Side-chain replacements in a minibinder against enoyl-CoA hydratase

Target, an enoyl-CoA hydratase sequence from Bilateria: MKPVITAVHGGCIGGGMDVITACDIRLCEKEAFFSVKEVDVGLAADMGSLQRLPLIIGSDSLVRDLCFTGRRMKADEAKSCGLVSTVYEDKASMIDGAIQLAETIATKSPVAVQSVKVCLNYGRNHSVDAGLEYMKSWNAAMLQTEDIMKSAQALMTKKTPADVTFSKL

Starting binder, 69 residues: LSDRDQVVVILIDGSRVKYTATARILAIDEDGRVVQLSDDIPLDYDDPASVADYRRQIGDVLGVPVGNR

In silico complex, binder last:
């Protein structure tokens, strides 16, 4: 469960909204706009936006406004409502910012980062107490997985003598 | 997407005047290097077949079944 950053230049419309709402972190540049346009073509959005936007944007009224009207939300409003976390001056600075954020995350333990994502996703549909119990179980499973990998690595480093196969298994 | 890749970045370049966009998928690996995972993936927002193909191609690059993100 690796982190996914999305960075939007220009228009993000319809199916594009379904993609970015499924991502972990959303960034854009100042000329970007966002639209749940499906009502304009006689459809309800059916690829995730109606399910995910209420979890992302803290205003039920704003989510309904966007989804009923199909209007274009500009970058400033997207930042203010929480759809995006950063608005960059231009496309080049946005790309540099997205890569820098990704590089920062990549310096961290992959197990820790992926565990954080799993627990944050679990918490969307569960109480704080349930999330804390889940985290304890998740961390216990991750330690067992590391033990299995450590055992496999030890076996591989002793790949030649028969004494590796039986005395260590 | 390989076990060395740690973070995914999806760059979306949407037209401001047309209802079209492209996505380019990158990864940052465990050494901090940028790895390009896809060519530009086109999207025509007004064409349902284009939308479905766009999602399918992104899913294929990320190793996620069609219909998931």
């Amino acid at each position: 469960m690796k982190p996914v950053i999305t960075a939007v230049h220009g228009g993000c419309i319809g199916g594009g909204m379904d993609v970015i709402t499924a991502c972990d972190i959303r960034l854009c540049e100042k000329e970007a706009f966002f639209s749940v346009k499906e009502v304009d073509v006689g459809l309800a959005a059916d690829m995730g936006s109606l399910q995910r936007l209420p979890l992302i944007i803290g205003s039920d009224s704003l989510v309904r406004d966007l989804c009923f009207t199909g209007r274009r939300m500009k970058a400033d409003e997207a930042k203010s409502c929480g759809l995006v976390s950063t608005v960059y001056e231009d496309k080049a600075s946005m790309i540099d910012g997205a890569i820098q954020l990704a590089e920062t995350i990549a310096t961290k333990s992959p197990v820790a980062v992926q565990s954080v994502k799993v627990c944050l996703n679990y918490g969307r549909n569960h109480s704080v107490d349930a999330g804390l119990e889940y985290m304890k179980s998740w961390n216990a499973a991750m330690l067992q997985t590391e033990d299995i990998m450590k055992s496999a690595q030890a076996l591989m480093t002793k790949k030649t003598p028969a004494d590796v196969t039986f005395s260590k298994l | 997407l390989s076990d060395r890749d740690q973070v995914v970045v999806i760059l979306i370049d949407g037209s401001r005047v047309k209802y079209t966009a492209t996505a380019r998928i990158l990864a940052i690996d465990e050494d901090g290097r940028v790895v390009q995972l896809s060519d530009d993936i086109p999207l025509d927002y007004d064409d349902p077949a284009s939308v479905a193909d766009y999602r399918r191609q992104i899913g294929d690059v990320l190793g996620v079944p069609v219909g998931n993100r």

The site combines exposed strand backbone with neighbouring helices and loops. The binder's first strand runs along the target, with V8, I10, I12 and G14 making backbone hydrogen bonds to the stretch from target P3 to G11. On one side, binder V7, L11 and I28 meet the target helix bearing I95, A102 and A106. On the other, binder Y19 and Y45 lie against target I13, while the binder's helix faces target V19 and M47. All structures and outcomes here are computed predictions, untested by experiment.

Each variant is compared with the parent sequence, meaning the best design up to that point. Replacements are always in the binder.

1. If D13E is engineered into the binder, the target is predicted to find it an essentially unchanged partner. On the first strand, D13 forms a hydrogen bond to target H9 and a salt bridge with target K91. The longer glutamate keeps the salt bridge and touches H9 without the hydrogen bond, which suggests that this bond is dispensable. The parent sequence keeps D13.

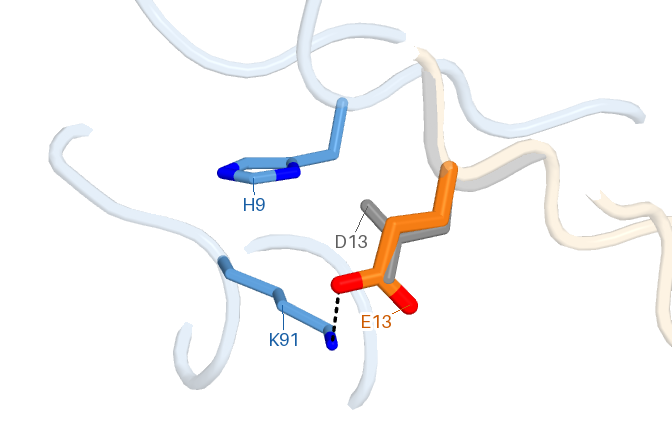
D13E beside target H9 and K91, with the old side chain in gray, the new one in orange and target residues in blue. These views use one predicted model apiece and draw its polar contacts as dashes; the text goes by what most predictions agree on, which may be fewer bonds.

2. The predicted consequence of S2W is weakened binding. In the binder's opening loop, S2 has a backbone hydrogen bond to target K2. Tryptophan instead meets target S167, and the binder shifts: its L1 and D5 also leave K2, and its I58 leaves target V19. The large ring seems to find a new contact at the expense of established ones, and it is not kept.

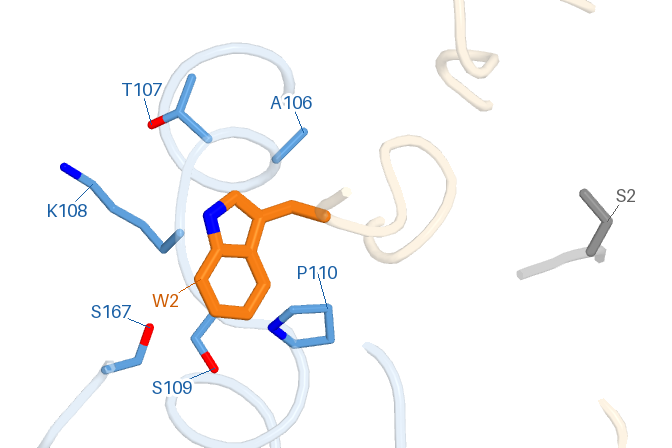
S2W with target A106 to P110 and S167, the old binder superimposed on the new pose.

3. When introduced into the binder, Q6E has no appreciable effect on modelled binding. Position 6 begins the first strand, and either side chain rests against target A106 and P110. These nonpolar partners offer the new charge nothing to pair with, so the similar shape of the two side chains may be what counts. Q6 stays.

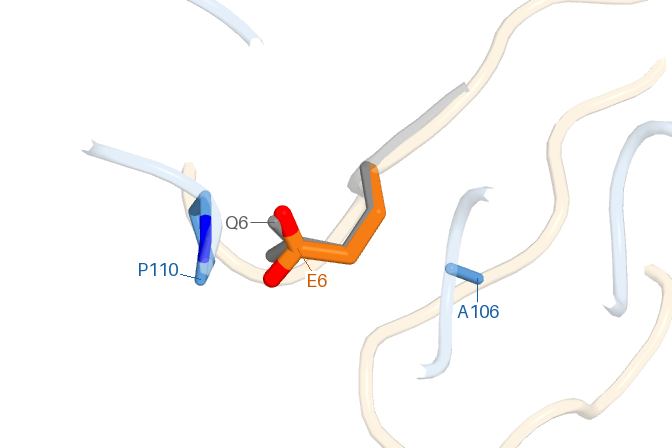
Q6E next to target A106 and P110.

4. A double replacement is made, V34I/Y45W, and the computed outcome for binding is little change. On the third strand, isoleucine turns a marginal contact with target I99 into a fuller one. At loop position 45, tryptophan gives up tyrosine's hydrogen bonds to the backbone of target G11 and I13, along with its contact with C12, and lies across I13, G15 and G16. Binder R55 gains a hydrogen bond to the backbone of target M47. Gains and losses may cancel, or each may be small. Neither replacement is carried forward.

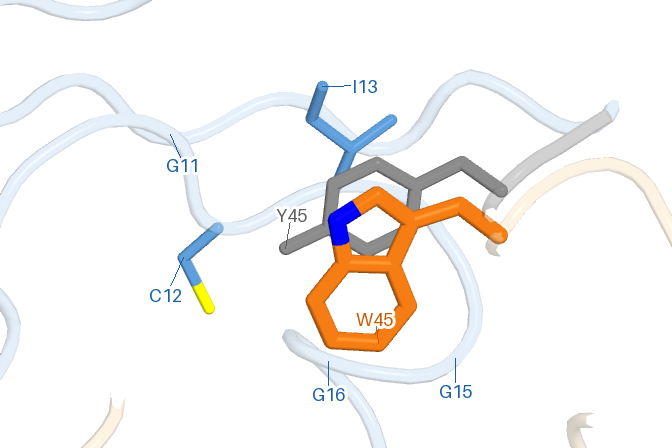
Y45W among target G11, C12, I13, G15 and G16.

5. Predicted affinity after V7W is greatly reduced. From the first strand, V7 sits among target P3, I5, A102, I105 and A106. Tryptophan keeps most of these neighbours but loses I5. Binder L1 and S2 also let go of target K2, and binder V8 of target V4, while new contacts from binder V9 and Y45 fail to compensate. The likely reason is that this hydrophobic recess fits valine and cannot take an indole ring without disturbing its surroundings. V7 stays.

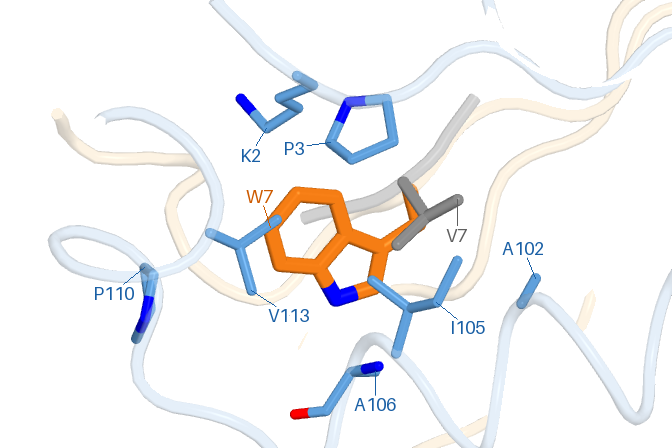
V7W with target K2, P3, A102, I105, A106, P110 and V113.

6. Assessed with D5H/I28V, the binder is predicted to perform like the parent sequence. Loop residue 5 retains its backbone hydrogen bond to target K2, a kind of interaction that need not depend on the side chain. On the second strand, valine still reaches target A102, E103 and A106 despite having one carbon fewer. The parent sequence is unchanged.

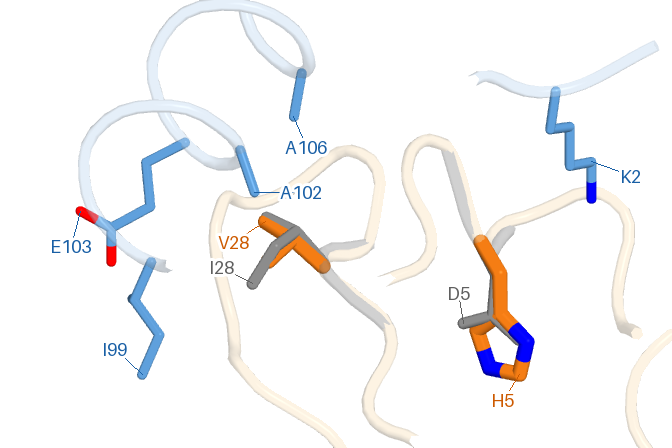
D5H/I28V with target K2, I99, A102, E103 and A106.

7. If Y45F is built in, the target is expected to hold the binder about as tightly as before. Removing the hydroxyl removes the hydrogen bonds to the backbone of target G11 and I13. The ring leaves target C12 but stays against I13, and binder G67 gains a backbone hydrogen bond to target R52. Together with variant 4, this suggests that the hydroxyl is optional while an aromatic ring covers I13. Y45 is retained.

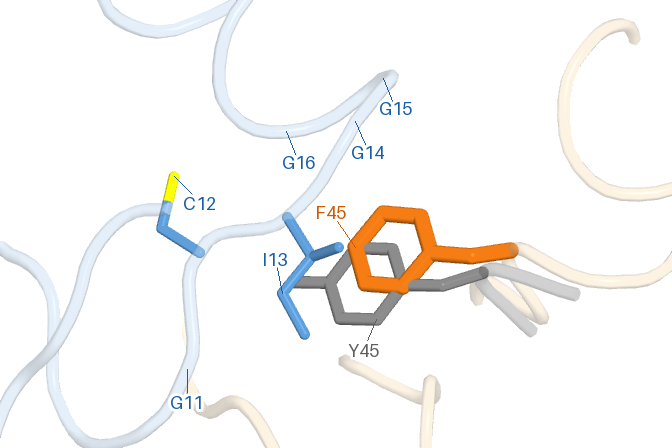
Y45F beside the target stretch from G11 to G16.

8. The modelled consequence of Q6M is preserved binding. Methionine lies against target A106 and P110, as glutamine and glutamate do, while binder V7 loses contact with A106. A more hydrophobic side chain might seem a better match for these partners, yet it brings no net benefit and is not adopted.

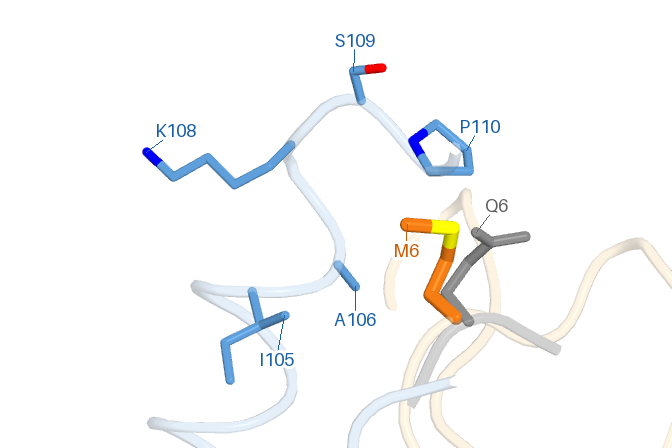
Q6M near target I105, A106, K108, S109 and P110.

9. When introduced together, I10V/L11W leave predicted binding about the same. Valine keeps the first strand's backbone pairing with target I5 and A7, but loses the contact with target V4 and the hydrogen bond to T6. Binder I12 also loses contact with target V8. Tryptophan keeps leucine's partner, target I95, and extends to K91. Its added surface may offset the losses, though the two effects cannot be separated. Neither replacement is kept.

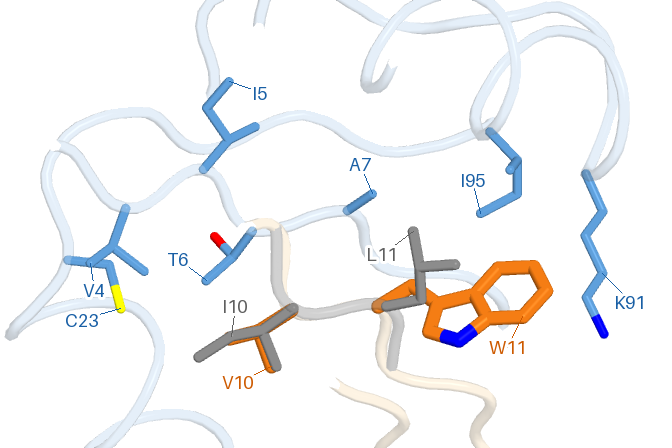
I10V/L11W with target V4 to A7, C23, K91 and I95.

10. Computed affinity after D13H is essentially unchanged. Histidine leans against target K91 with neither aspartate's salt bridge nor its hydrogen bond to target H9. Nearby, binder V9 gains contact with target I5, and binder I10 loses its hydrogen bond to target T6. A negative charge thus appears unnecessary at position 13, perhaps because water competes for the same charged groups. D13 remains.

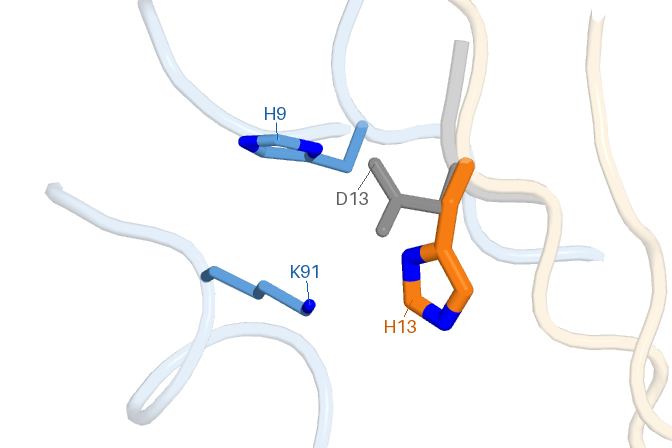
D13H beside target H9 and K91.

11. Assessed with Q6R/I58V, the binder is predicted to outperform the parent sequence. Arginine keeps glutamine's contacts with target A106 and P110, while the shorter valine in the binder's helix only grazes target V19. Binder V66 now reaches V19, and the backbone hydrogen bond to target G11 passes from binder G14 to S15. The replaced residues' own contacts do not explain the gain, which may reflect a small resettling of the interface. Neither replacement can be credited alone, and both enter the new parent sequence.

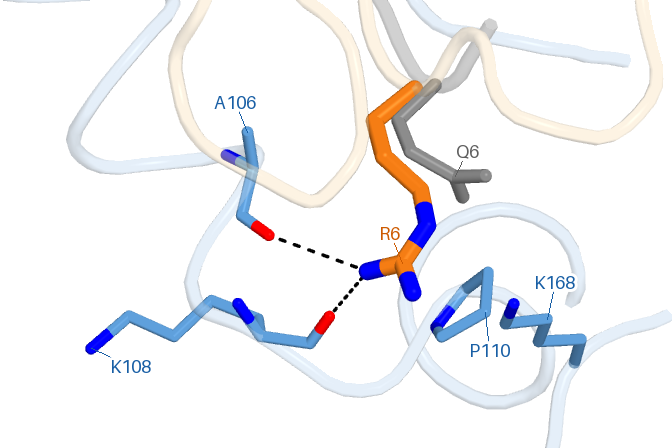
Q6R with target A106, K108, P110 and K168.

12. If D13F is engineered into this parent sequence, the target is predicted to find it a far looser partner. The salt bridge to target K91 disappears and the binder moves. F13 meets target C12 and G16 and makes the backbone bonds to target A7 and H9 that binder I12 makes in the parent sequence. Binder V8 moves against target I5, A102 and I105, and the opening loop releases target K2. This looks like a strand slipping by one residue. Since histidine is tolerated here, lost charge is an unlikely explanation; more plausibly, the strongly hydrophobic ring favors another alignment. D13 stays.

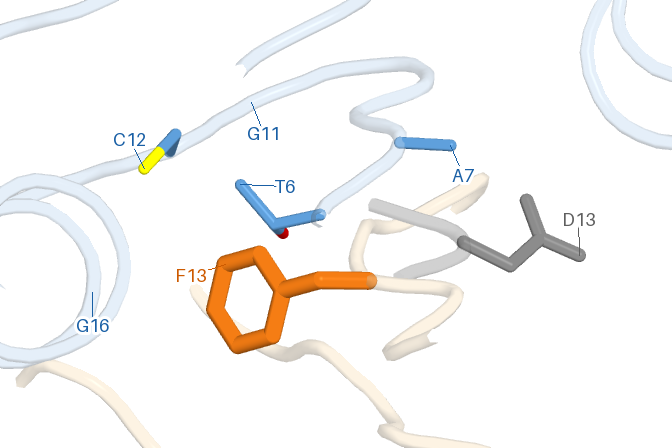
D13F with target T6, A7, G11, C12 and G16, the old binder superimposed on the new pose.

13. The expected consequence of R6V/E30Y is weakened binding. Valine still touches target A106 and P110. Loop residue E30 has no lasting target contact, and tyrosine there only brushes A106. Binder V34 and V66 lose target I99 and V19 respectively, although binder V9, Y45 and V51 gain contacts. These mixed changes give no clear cause, and either replacement could be responsible. Both are dropped.

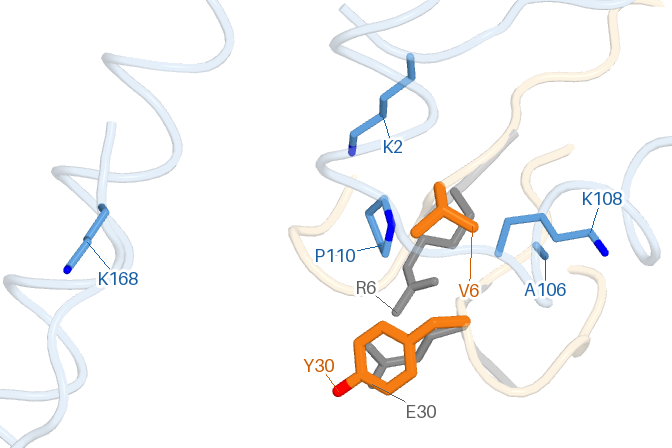
R6V/E30Y with target K2, A106, K108, P110 and K168.

14. The binder receives V9P/R55V, and the predicted outcome for binding is a steep decline. In the parent sequence, V9 lightly touches target I5, A98 and A102, and helix residue R55 rests on target M47. The variant cannot be placed reliably on the target, so it has no contacts to interpret. Proline lacks an amide hydrogen and restricts the backbone, making distortion of the first strand a reasonable suspicion, but R55V may contribute too. The parent sequence stands.

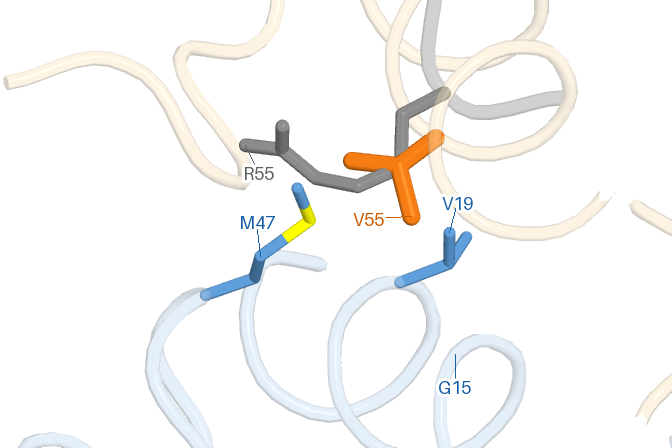
R55V with target G15, V19 and M47.

15. Modelled affinity after G14I is sharply reduced. At the end of the first strand, isoleucine keeps glycine's backbone bond to target H9 and adds contact with target G10. However, binder S15 loses its backbone bond to target G11, and binder Y19 comes away from target I13 and K37. Glycine's small size and flexibility probably let the following loop approach the target in a way that a branched side chain obstructs. G14 stays.

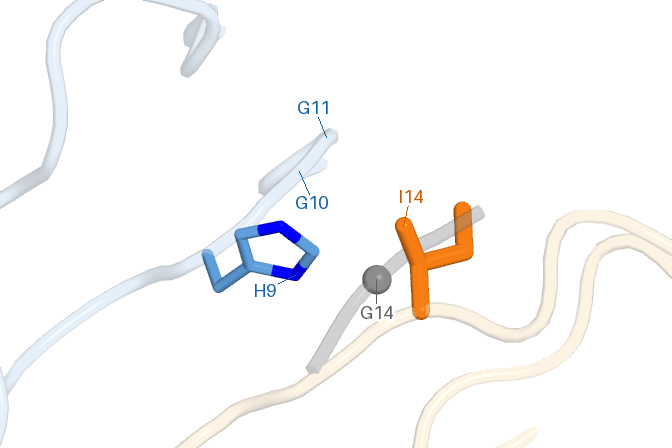
G14I beside target H9, G10 and G11.

16. Assessed with R55H, the binder surpasses the parent sequence in predicted binding. Arginine contacts only target M47. Histidine keeps that contact, adds target G15 and D18, and forms a hydrogen bond to the G15 backbone. Binder V58 now sits properly against target V19, and binder V66 reaches D18. A compact ring able to donate a hydrogen bond seems to suit backbone left exposed by glycine, and may let the helix settle closer. R55H is carried forward.

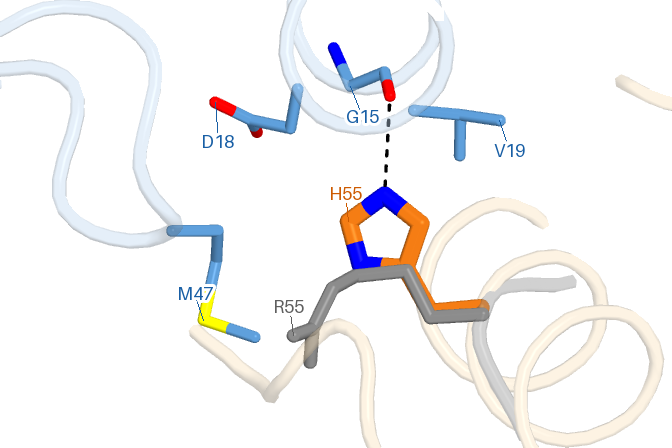
R55H among target G15, D18, V19 and M47.

The best design of the series carries Q6R/R55H/I58V. Its interface is modelled with confidence, and it is predicted to bind far better than the starting binder.

Final sequence: LSDRDRVVVILIDGSRVKYTATARILAIDEDGRVVQLSDDIPLDYDDPASVADYHRQVGDVLGVPVGNR

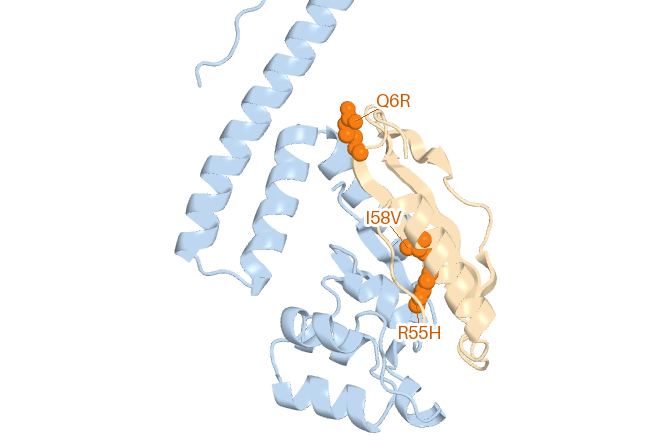
The whole final complex, with the target in pale blue, the binder in pale orange and the Q6R/R55H/I58V side chains as orange spheres.

For this target, the predictions favor a binder strand that stays aligned with the backbone from target P3 to G11, paired through binder V8, I10, I12, G14 and the adjoining S15. They favor a small hydrophobic residue at binder position 7, facing target I5, A102 and I105, and glycine at 14. At 13, aspartate, glutamate and histidine serve about equally. Away from the strand, they favor histidine at binder position 55, against target G15, D18 and M47. Arginine at 6 and valine at 58 are supported only as a pair.

There is latitude at binder position 45, where each aromatic ring tried covers target I13. Valine and isoleucine both appear acceptable at binder positions 10, 28 and 34, though that evidence comes from double replacements. The predictions argue against tryptophan at 2 or 7, phenylalanine at 13 and isoleucine at 14, and against the combinations V9P/R55V and R6V/E30Y. In particular, they disfavor bulk that gains a local contact while displacing the paired strand or the loops at its ends.